# Designing a minibinder against a bacterial dipeptidyl-peptidase-like protein

The target was a bacterial protein containing an Xaa-Pro dipeptidyl-peptidase-like domain.

Target sequence: MHKPSFPVAAGETACLVLDGPVGPLEVVVDLPKADVPAQPIVAIICHPLSTEGGTLHNKVVTMTATTLREQGIATVRFNFRSVGGSAGEFDHGVGEQDDLKAVAAWVRSQRPDDRLWLAGFSFGSFVSLKAAAELQPEALISIAPPAGRWDFDGIAPPARWLVIQGEQDEIVDPQAVYQWLDTLDFPHELVRMPETSHFFHRKLIDLRGALTHGVKHWLGAAA

The site consisted mostly of loops, with the target's hydrophobic Leu49, Ile171 and Phe199 among acidic Glu52 and Glu170 and basic Lys59, Arg149 and Arg202. The binder had 64 residues and three helices.

Starting binder: QEIDMSPEEAAALVRAIMRRIQQTDDEEEEERLQEQLRALIEYLRRQAATNDEARRALRAILRR

All structures and outcomes here were computed, and none was measured. Each mutant was compared with the baseline, the best design up to that point. Mutations were always in the binder.

## The helices and the tail

The first mutant combined glutamate 30 to glutamine, arginine 38 to glutamate and leucine 62 to phenylalanine. Glu30 had formed a salt bridge with target Lys59 and a hydrogen bond with target His201. Arg38 had grazed target Glu170, and Leu62 had rested on target Arg149 and Ile171. Predicted binding was reduced. The binder adopted a different pose, with Phe62 against target Cys15 and Glu26, and no single mutation could be blamed.

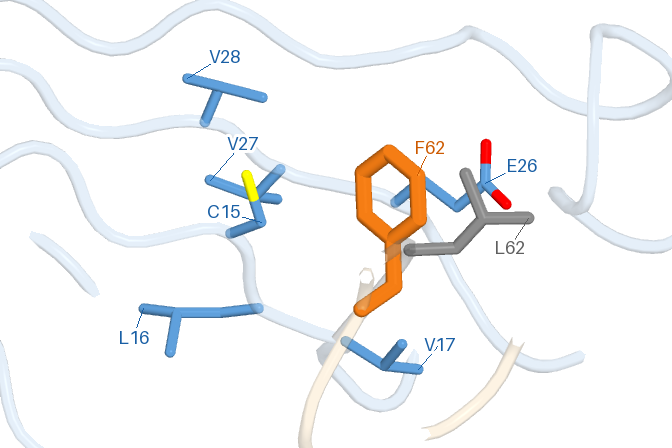
Leucine 62 (gray, old binder overlaid on the new pose) to phenylalanine (orange), with target residues including Cys15 and Glu26 (blue). Each close-up shows one of several predicted models, with close polar atoms joined by dashes; the description keeps to bonds found in a majority of the models.

Glutamate 30 to glutamine was next paired with aspartate 4 to asparagine and glutamine 36 to methionine, at two positions without steady target contacts. Predicted binding was essentially unchanged. Gln30 still packed against target His201, so the lost salt bridge appeared dispensable in this combination.

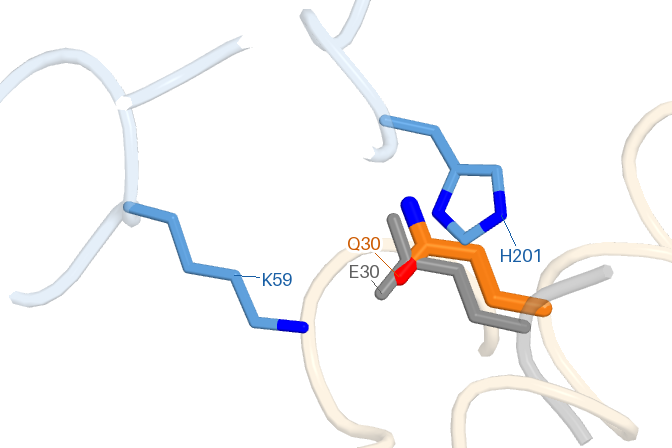
Glutamate 30 to glutamine, with target Lys59 and His201.

Isoleucine 21 to leucine altered a first-helix residue that packed on target Phe199 and hydrogen-bonded through its backbone to target Lys59. The modelled interaction got weaker. Leu21 still reached Phe199, but the backbone bond disappeared, as did a bond from binder Gln34 to target Ser197. Moving the side-chain branch may have shifted how the helix sat.

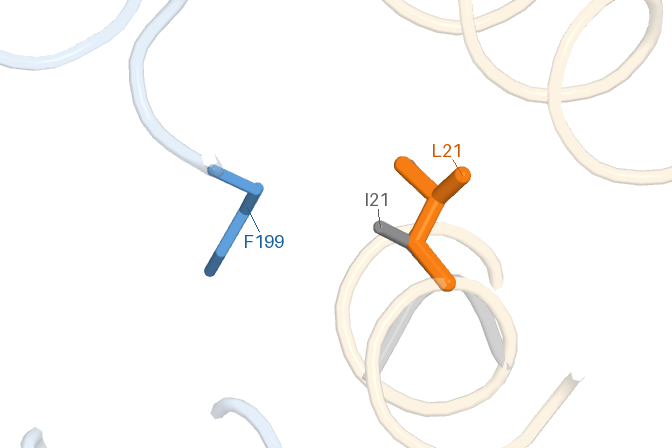
Isoleucine 21 to leucine, with target Phe199.

Another mutant combined glutamate 30 to methionine, leucine 37 to histidine and leucine 62 to phenylalanine. These positions had touched the target at Lys59 and His201, at Glu170, and at Arg149 and Ile171, respectively. It ranked far worse, with no reliable pose to explain why. Both mutants containing Phe62 had now fared poorly, though neither isolated it.

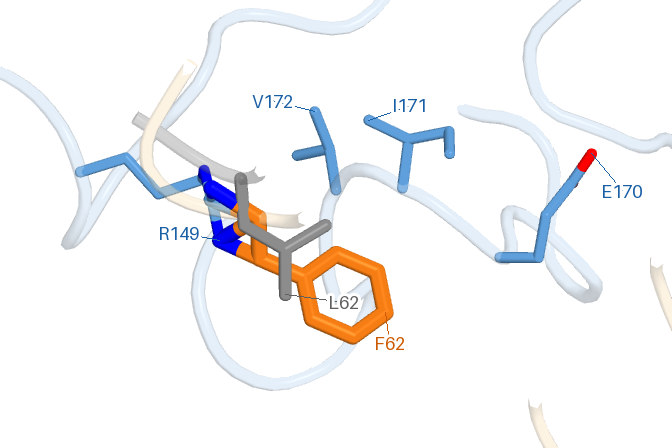
Leucine 62 to phenylalanine, with target Arg149, Glu170 and Ile171.

## Around target His201 and Arg202

Glutamate 31 to aspartate shortened a second-helix side chain that formed a salt bridge with target Arg202. Predicted binding improved, and this became the baseline. Asp31 kept the bridge and added a hydrogen bond to target His201, suggesting that the shorter chain placed its carboxylate within reach of both.

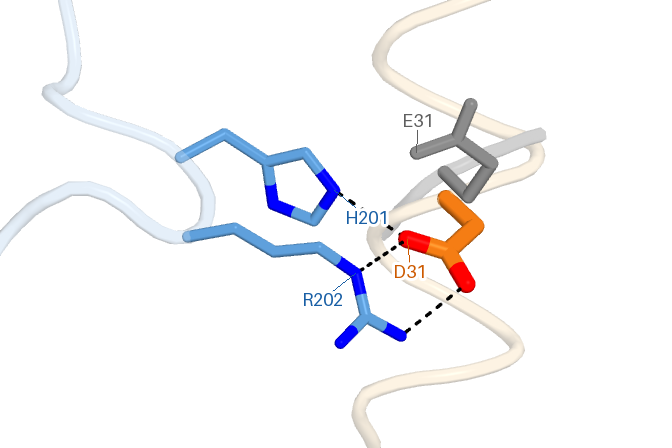
Glutamate 31 to aspartate, with target His201 and Arg202.

Glutamate 27 to glutamine came with alanine 60 to arginine and isoleucine 61 to valine. Glu27 had also paired with target Arg202, Ala60 had no steady contact, and Ile61 had brushed target Glu52. The modelled interaction got stronger, and all three were carried forward. Gln27 packed on Arg202 and binder Asp31 on target His201, while positions 60 and 61 remained peripheral. Credit could not be divided.

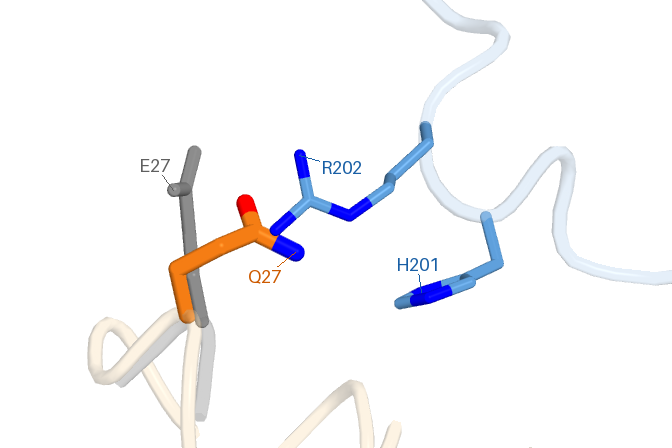
Glutamate 27 to glutamine, with target His201 and Arg202.

## Around target Leu49, Ile171 and Phe199

Leucine 37 to isoleucine was tested with arginine 63 to lysine. Leu37 had lain against target Glu170, while Arg63 had packed on target Leu49 and hydrogen-bonded to target Thr51. The mutant ranked worse. Ile37 scarcely reached Glu170, and Lys63 moved to target Arg149 and Trp150. Either change could have been responsible.

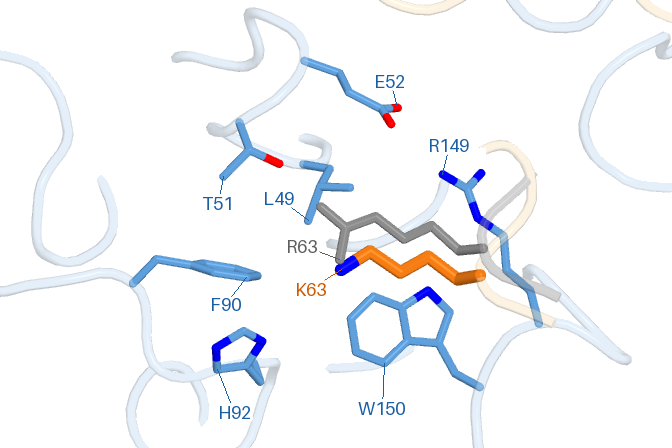
Arginine 63 to lysine, with target Leu49, Thr51, Arg149 and Trp150.

Isoleucine 21 to leucine and leucine 37 to isoleucine were then joined by glutamine 22 to lysine. Beyond the contacts already described at 21 and 37, Gln22 had touched target Phe199 and hydrogen-bonded to target Asn58 and the Glu52 backbone. Predicted binding was greatly reduced, and no dependable pose emerged. Lysine cannot accept hydrogen bonds as glutamine does, but Leu21 was already a liability alone.

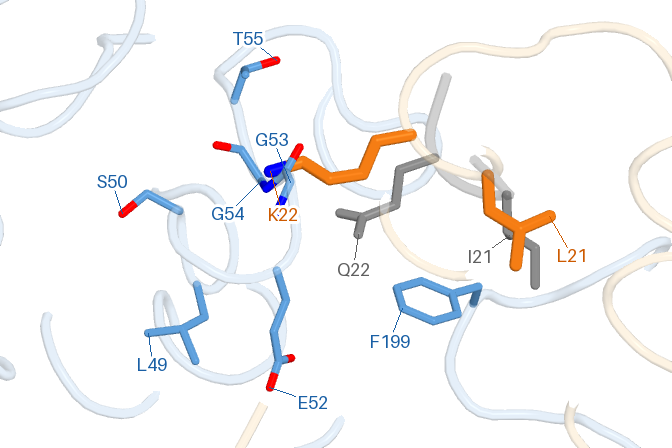
Glutamine 22 to lysine and isoleucine 21 to leucine, overlaid on the earlier pose, with target Glu52, Gly53 and Phe199.

Arginine 64 to methionine changed the binder's terminal residue, which had only skimmed target Gly148 and Arg149. This mutant ranked better and replaced the baseline. Met64 settled against target Leu49, Glu52, Ile171 and Phe199, and its backbone hydrogen-bonded to target Ser122 and Phe123. A flexible, nonpolar side chain probably suited this largely hydrophobic pocket and anchored the tail.

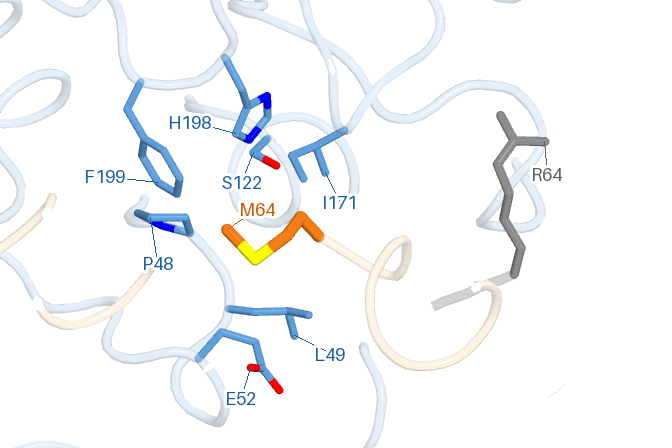
Arginine 64 to methionine, with the old binder overlaid on the new pose, beside target Leu49, Ser122, Ile171 and Phe199.

Glutamine 34 to tyrosine replaced a residue that hydrogen-bonded to target Glu170 and packed on target His201. The modelled interaction weakened. Tyr34 bonded to target Ser197 instead, while binder Leu37 and Ile41 lost their packing on target Phe199 and Ile171, respectively. The rigid ring may have propped the helix away.

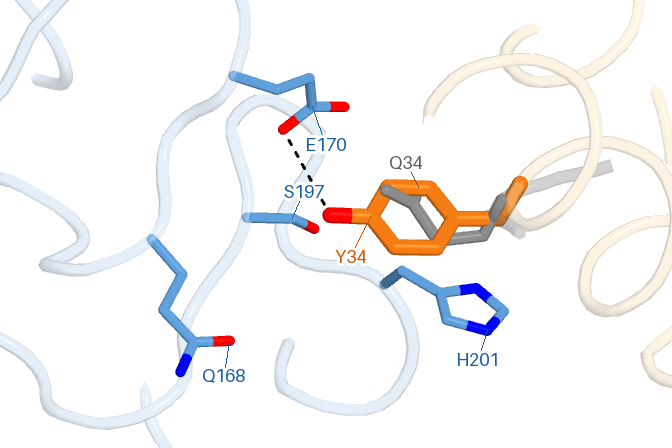
Glutamine 34 to tyrosine, with target Glu170, Ser197 and His201.

Leucine 62 to glutamate put a charge where the tail touched target Arg149 and Ile171. The ranking held about level, and leucine was retained. Glu62 formed a salt bridge with Arg149 but left Ile171, apparently an even trade.

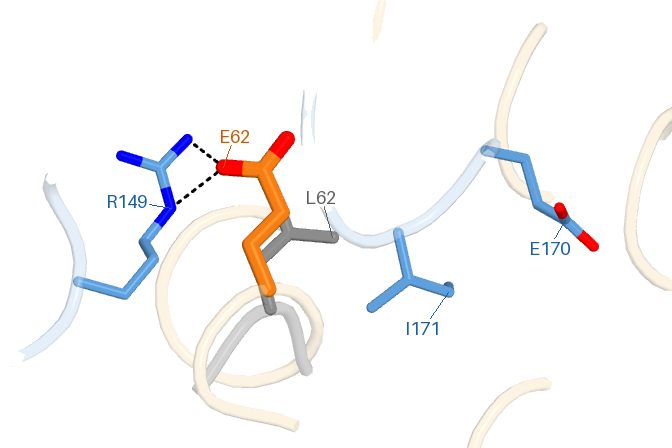
Leucine 62 to glutamate, with target Arg149 and Ile171.

## The target loop around Glu52

One mutant combined arginine 15 to lysine, arginine 19 to glutamine and glutamate 30 to isoleucine. Arg15 had formed a salt bridge with target Glu52. Arg19 had packed on target Glu52 and Gly53 and bonded to the Thr51 backbone, while Glu30 had engaged target Lys59 and His201. Predicted binding was reduced. Lys15 hardly touched the loop, and Gln19 and Ile30 kept only packing contacts. Arginine's long reach may have mattered, though it was not tested alone.

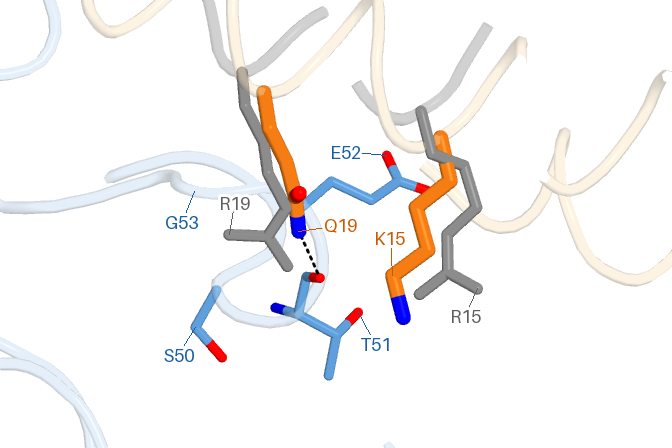
Arginine 19 to glutamine and arginine 15 to lysine, with target Thr51, Glu52 and Gly53.

Arginine 19 to asparagine, isoleucine 21 to valine and glutamate 30 to asparagine shortened side chains facing the target's Glu52 loop, Phe199 and Lys59, respectively. The mutant ranked far worse. Val21 preserved isoleucine's contacts, Asn19 bonded to the target backbone at Gly53 instead of Thr51, and Asn30 lost the salt bridge. Binder Gln34 also released target Glu170, so the damage may have been cumulative.

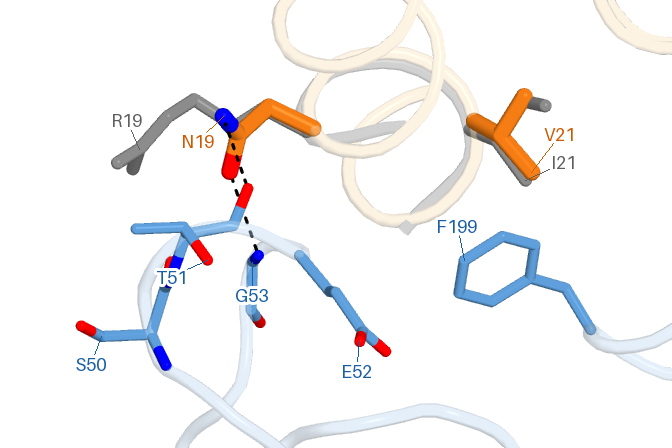
Arginine 19 to asparagine and isoleucine 21 to valine, with target Thr51, Gly53 and Phe199.

Arginine 19 to glutamate and aspartate 31 to leucine altered the contacts with the target's Glu52 loop and its His201–Arg202 pair. Predicted binding dropped sharply, leaving no trustworthy pose. Plausibly, Glu19 repelled target Glu52, Leu31 could not replace the polar bonds, or both.

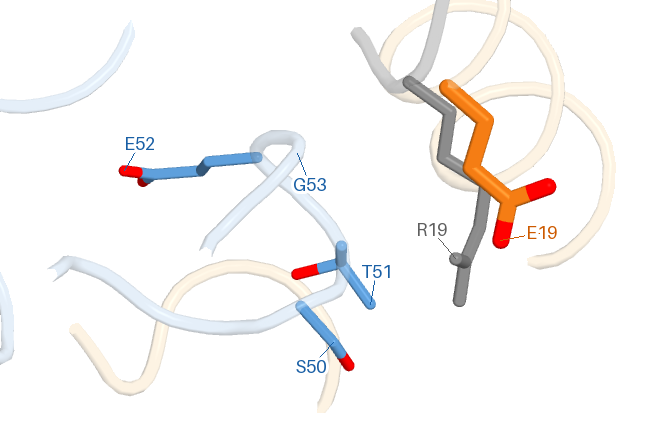
Arginine 19 to glutamate, with target Thr51, Glu52 and Gly53.

Methionine 18 to lysine accompanied arginine 59 to aspartate. Met18 had packed on target Ile171 and Phe199, and binder Arg59 had lightly touched target Arg149. The modelled interaction got stronger, giving a new baseline. Lys18 kept the packing, presumably through its hydrocarbon stem, and added a salt bridge to target Glu52. Asp59 paired with Arg149. Both complemented the target's charges, but their contributions were not separated.

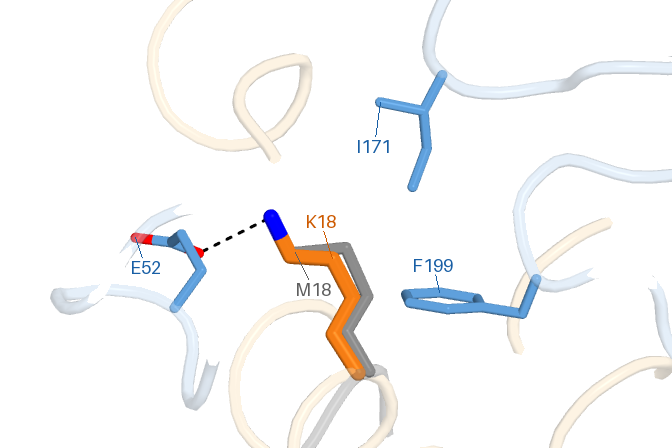
Methionine 18 to lysine, with target Glu52, Ile171 and Phe199.

## Around target Glu170 and Trp150

Glutamine 34 to methionine removed the amide that bonded to target Glu170. Predicted binding was about the same, and glutamine stayed. Met34 packed on target Phe199 and His201, while binder Arg38 formed a salt bridge with Glu170. Together with the tyrosine result, this suggested that a slim, flexible shape mattered more here than the hydrogen bond.

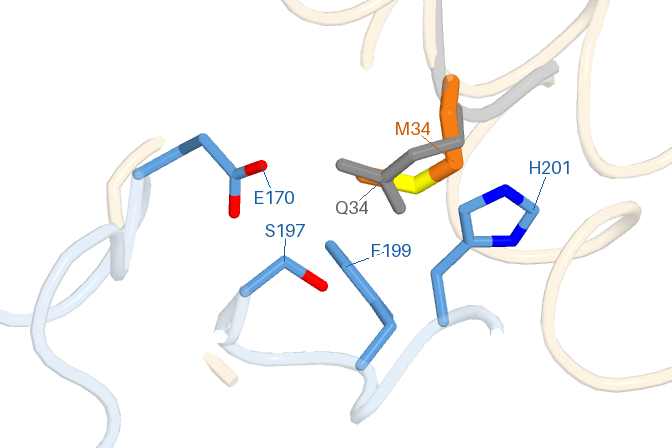
Glutamine 34 to methionine, with target Glu170, Phe199 and His201.

Arginine 45 to glutamate reversed the charge of a residue hydrogen-bonded to the backbone of target Glu170. The modelled interaction became much weaker. Glu45 made no steady contact, and binder Met64 lost its backbone bond to target Phe123. Glutamate could not donate the original hydrogen bond and was probably repelled by Glu170.

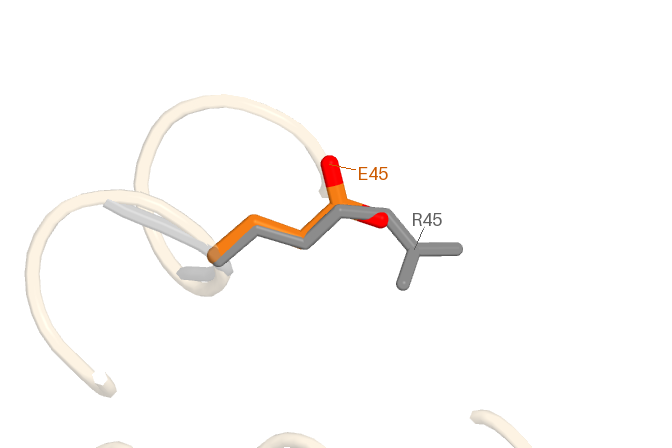
Arginine 45 to glutamate, with the old binder overlaid on the new pose and no target residue close enough to draw.

Arginine 63 to glutamine changed a residue now only loosely touching target Leu49, Glu52, Trp150 and Ile171. The mutant ranked about equally and was not adopted. Gln63 packed on Leu49. With binder Met64 anchoring the tail, this position seemed to contribute little.

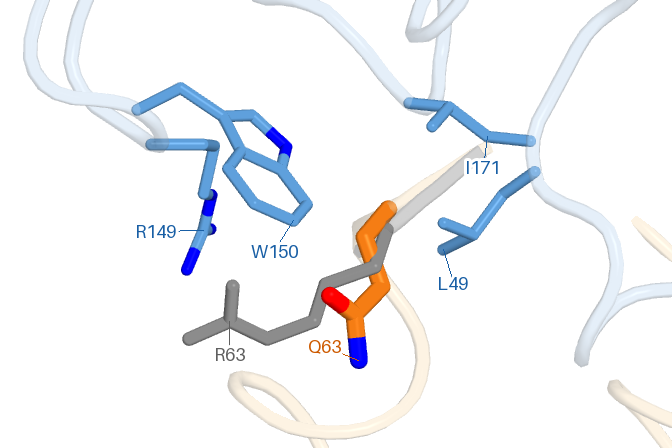
Arginine 63 to glutamine, with target Leu49, Arg149, Trp150 and Ile171.

## What the target wanted from a binder

The best design carried Lys18, Gln27, Asp31, Asp59, Arg60, Val61 and Met64. It ranked far better than the start, with a confidently predicted interface.

Final binder: QEIDMSPEEAAALVRAIKRRIQQTDDQEEEDRLQEQLRALIEYLRRQAATNDEARRALDRVLRM

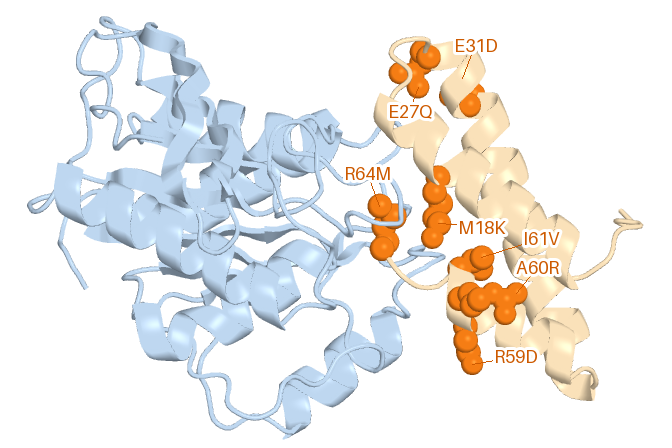
The final complex, with the target pale blue, the binder pale orange and side chains that differ from the start as orange spheres.

The predictions favored a binder that filled the hydrophobic pocket and matched the charges around it. The strongest evidence, from single mutations, supported methionine at binder position 64 for the pocket, isoleucine at 21 against target Phe199, aspartate at 31 for target His201 and Arg202, and arginine at 45 for the target's Glu170 backbone.

Combined mutations gave less direct support to long, basic side chains at binder positions 15, 18 and 19 facing target Glu52, and to an acid at 59 facing target Arg149. They also argued for keeping the binder's Gln22 and Leu37. Position 30 tolerated glutamine, 34 methionine, 62 glutamate and 63 glutamine.

The predictions disfavored leucine at 21, a bulky ring at 34 and an acid at 45. Phenylalanine at 62 and the loss of arginine at 19 appeared only in poorer mutants, although always alongside other mutations.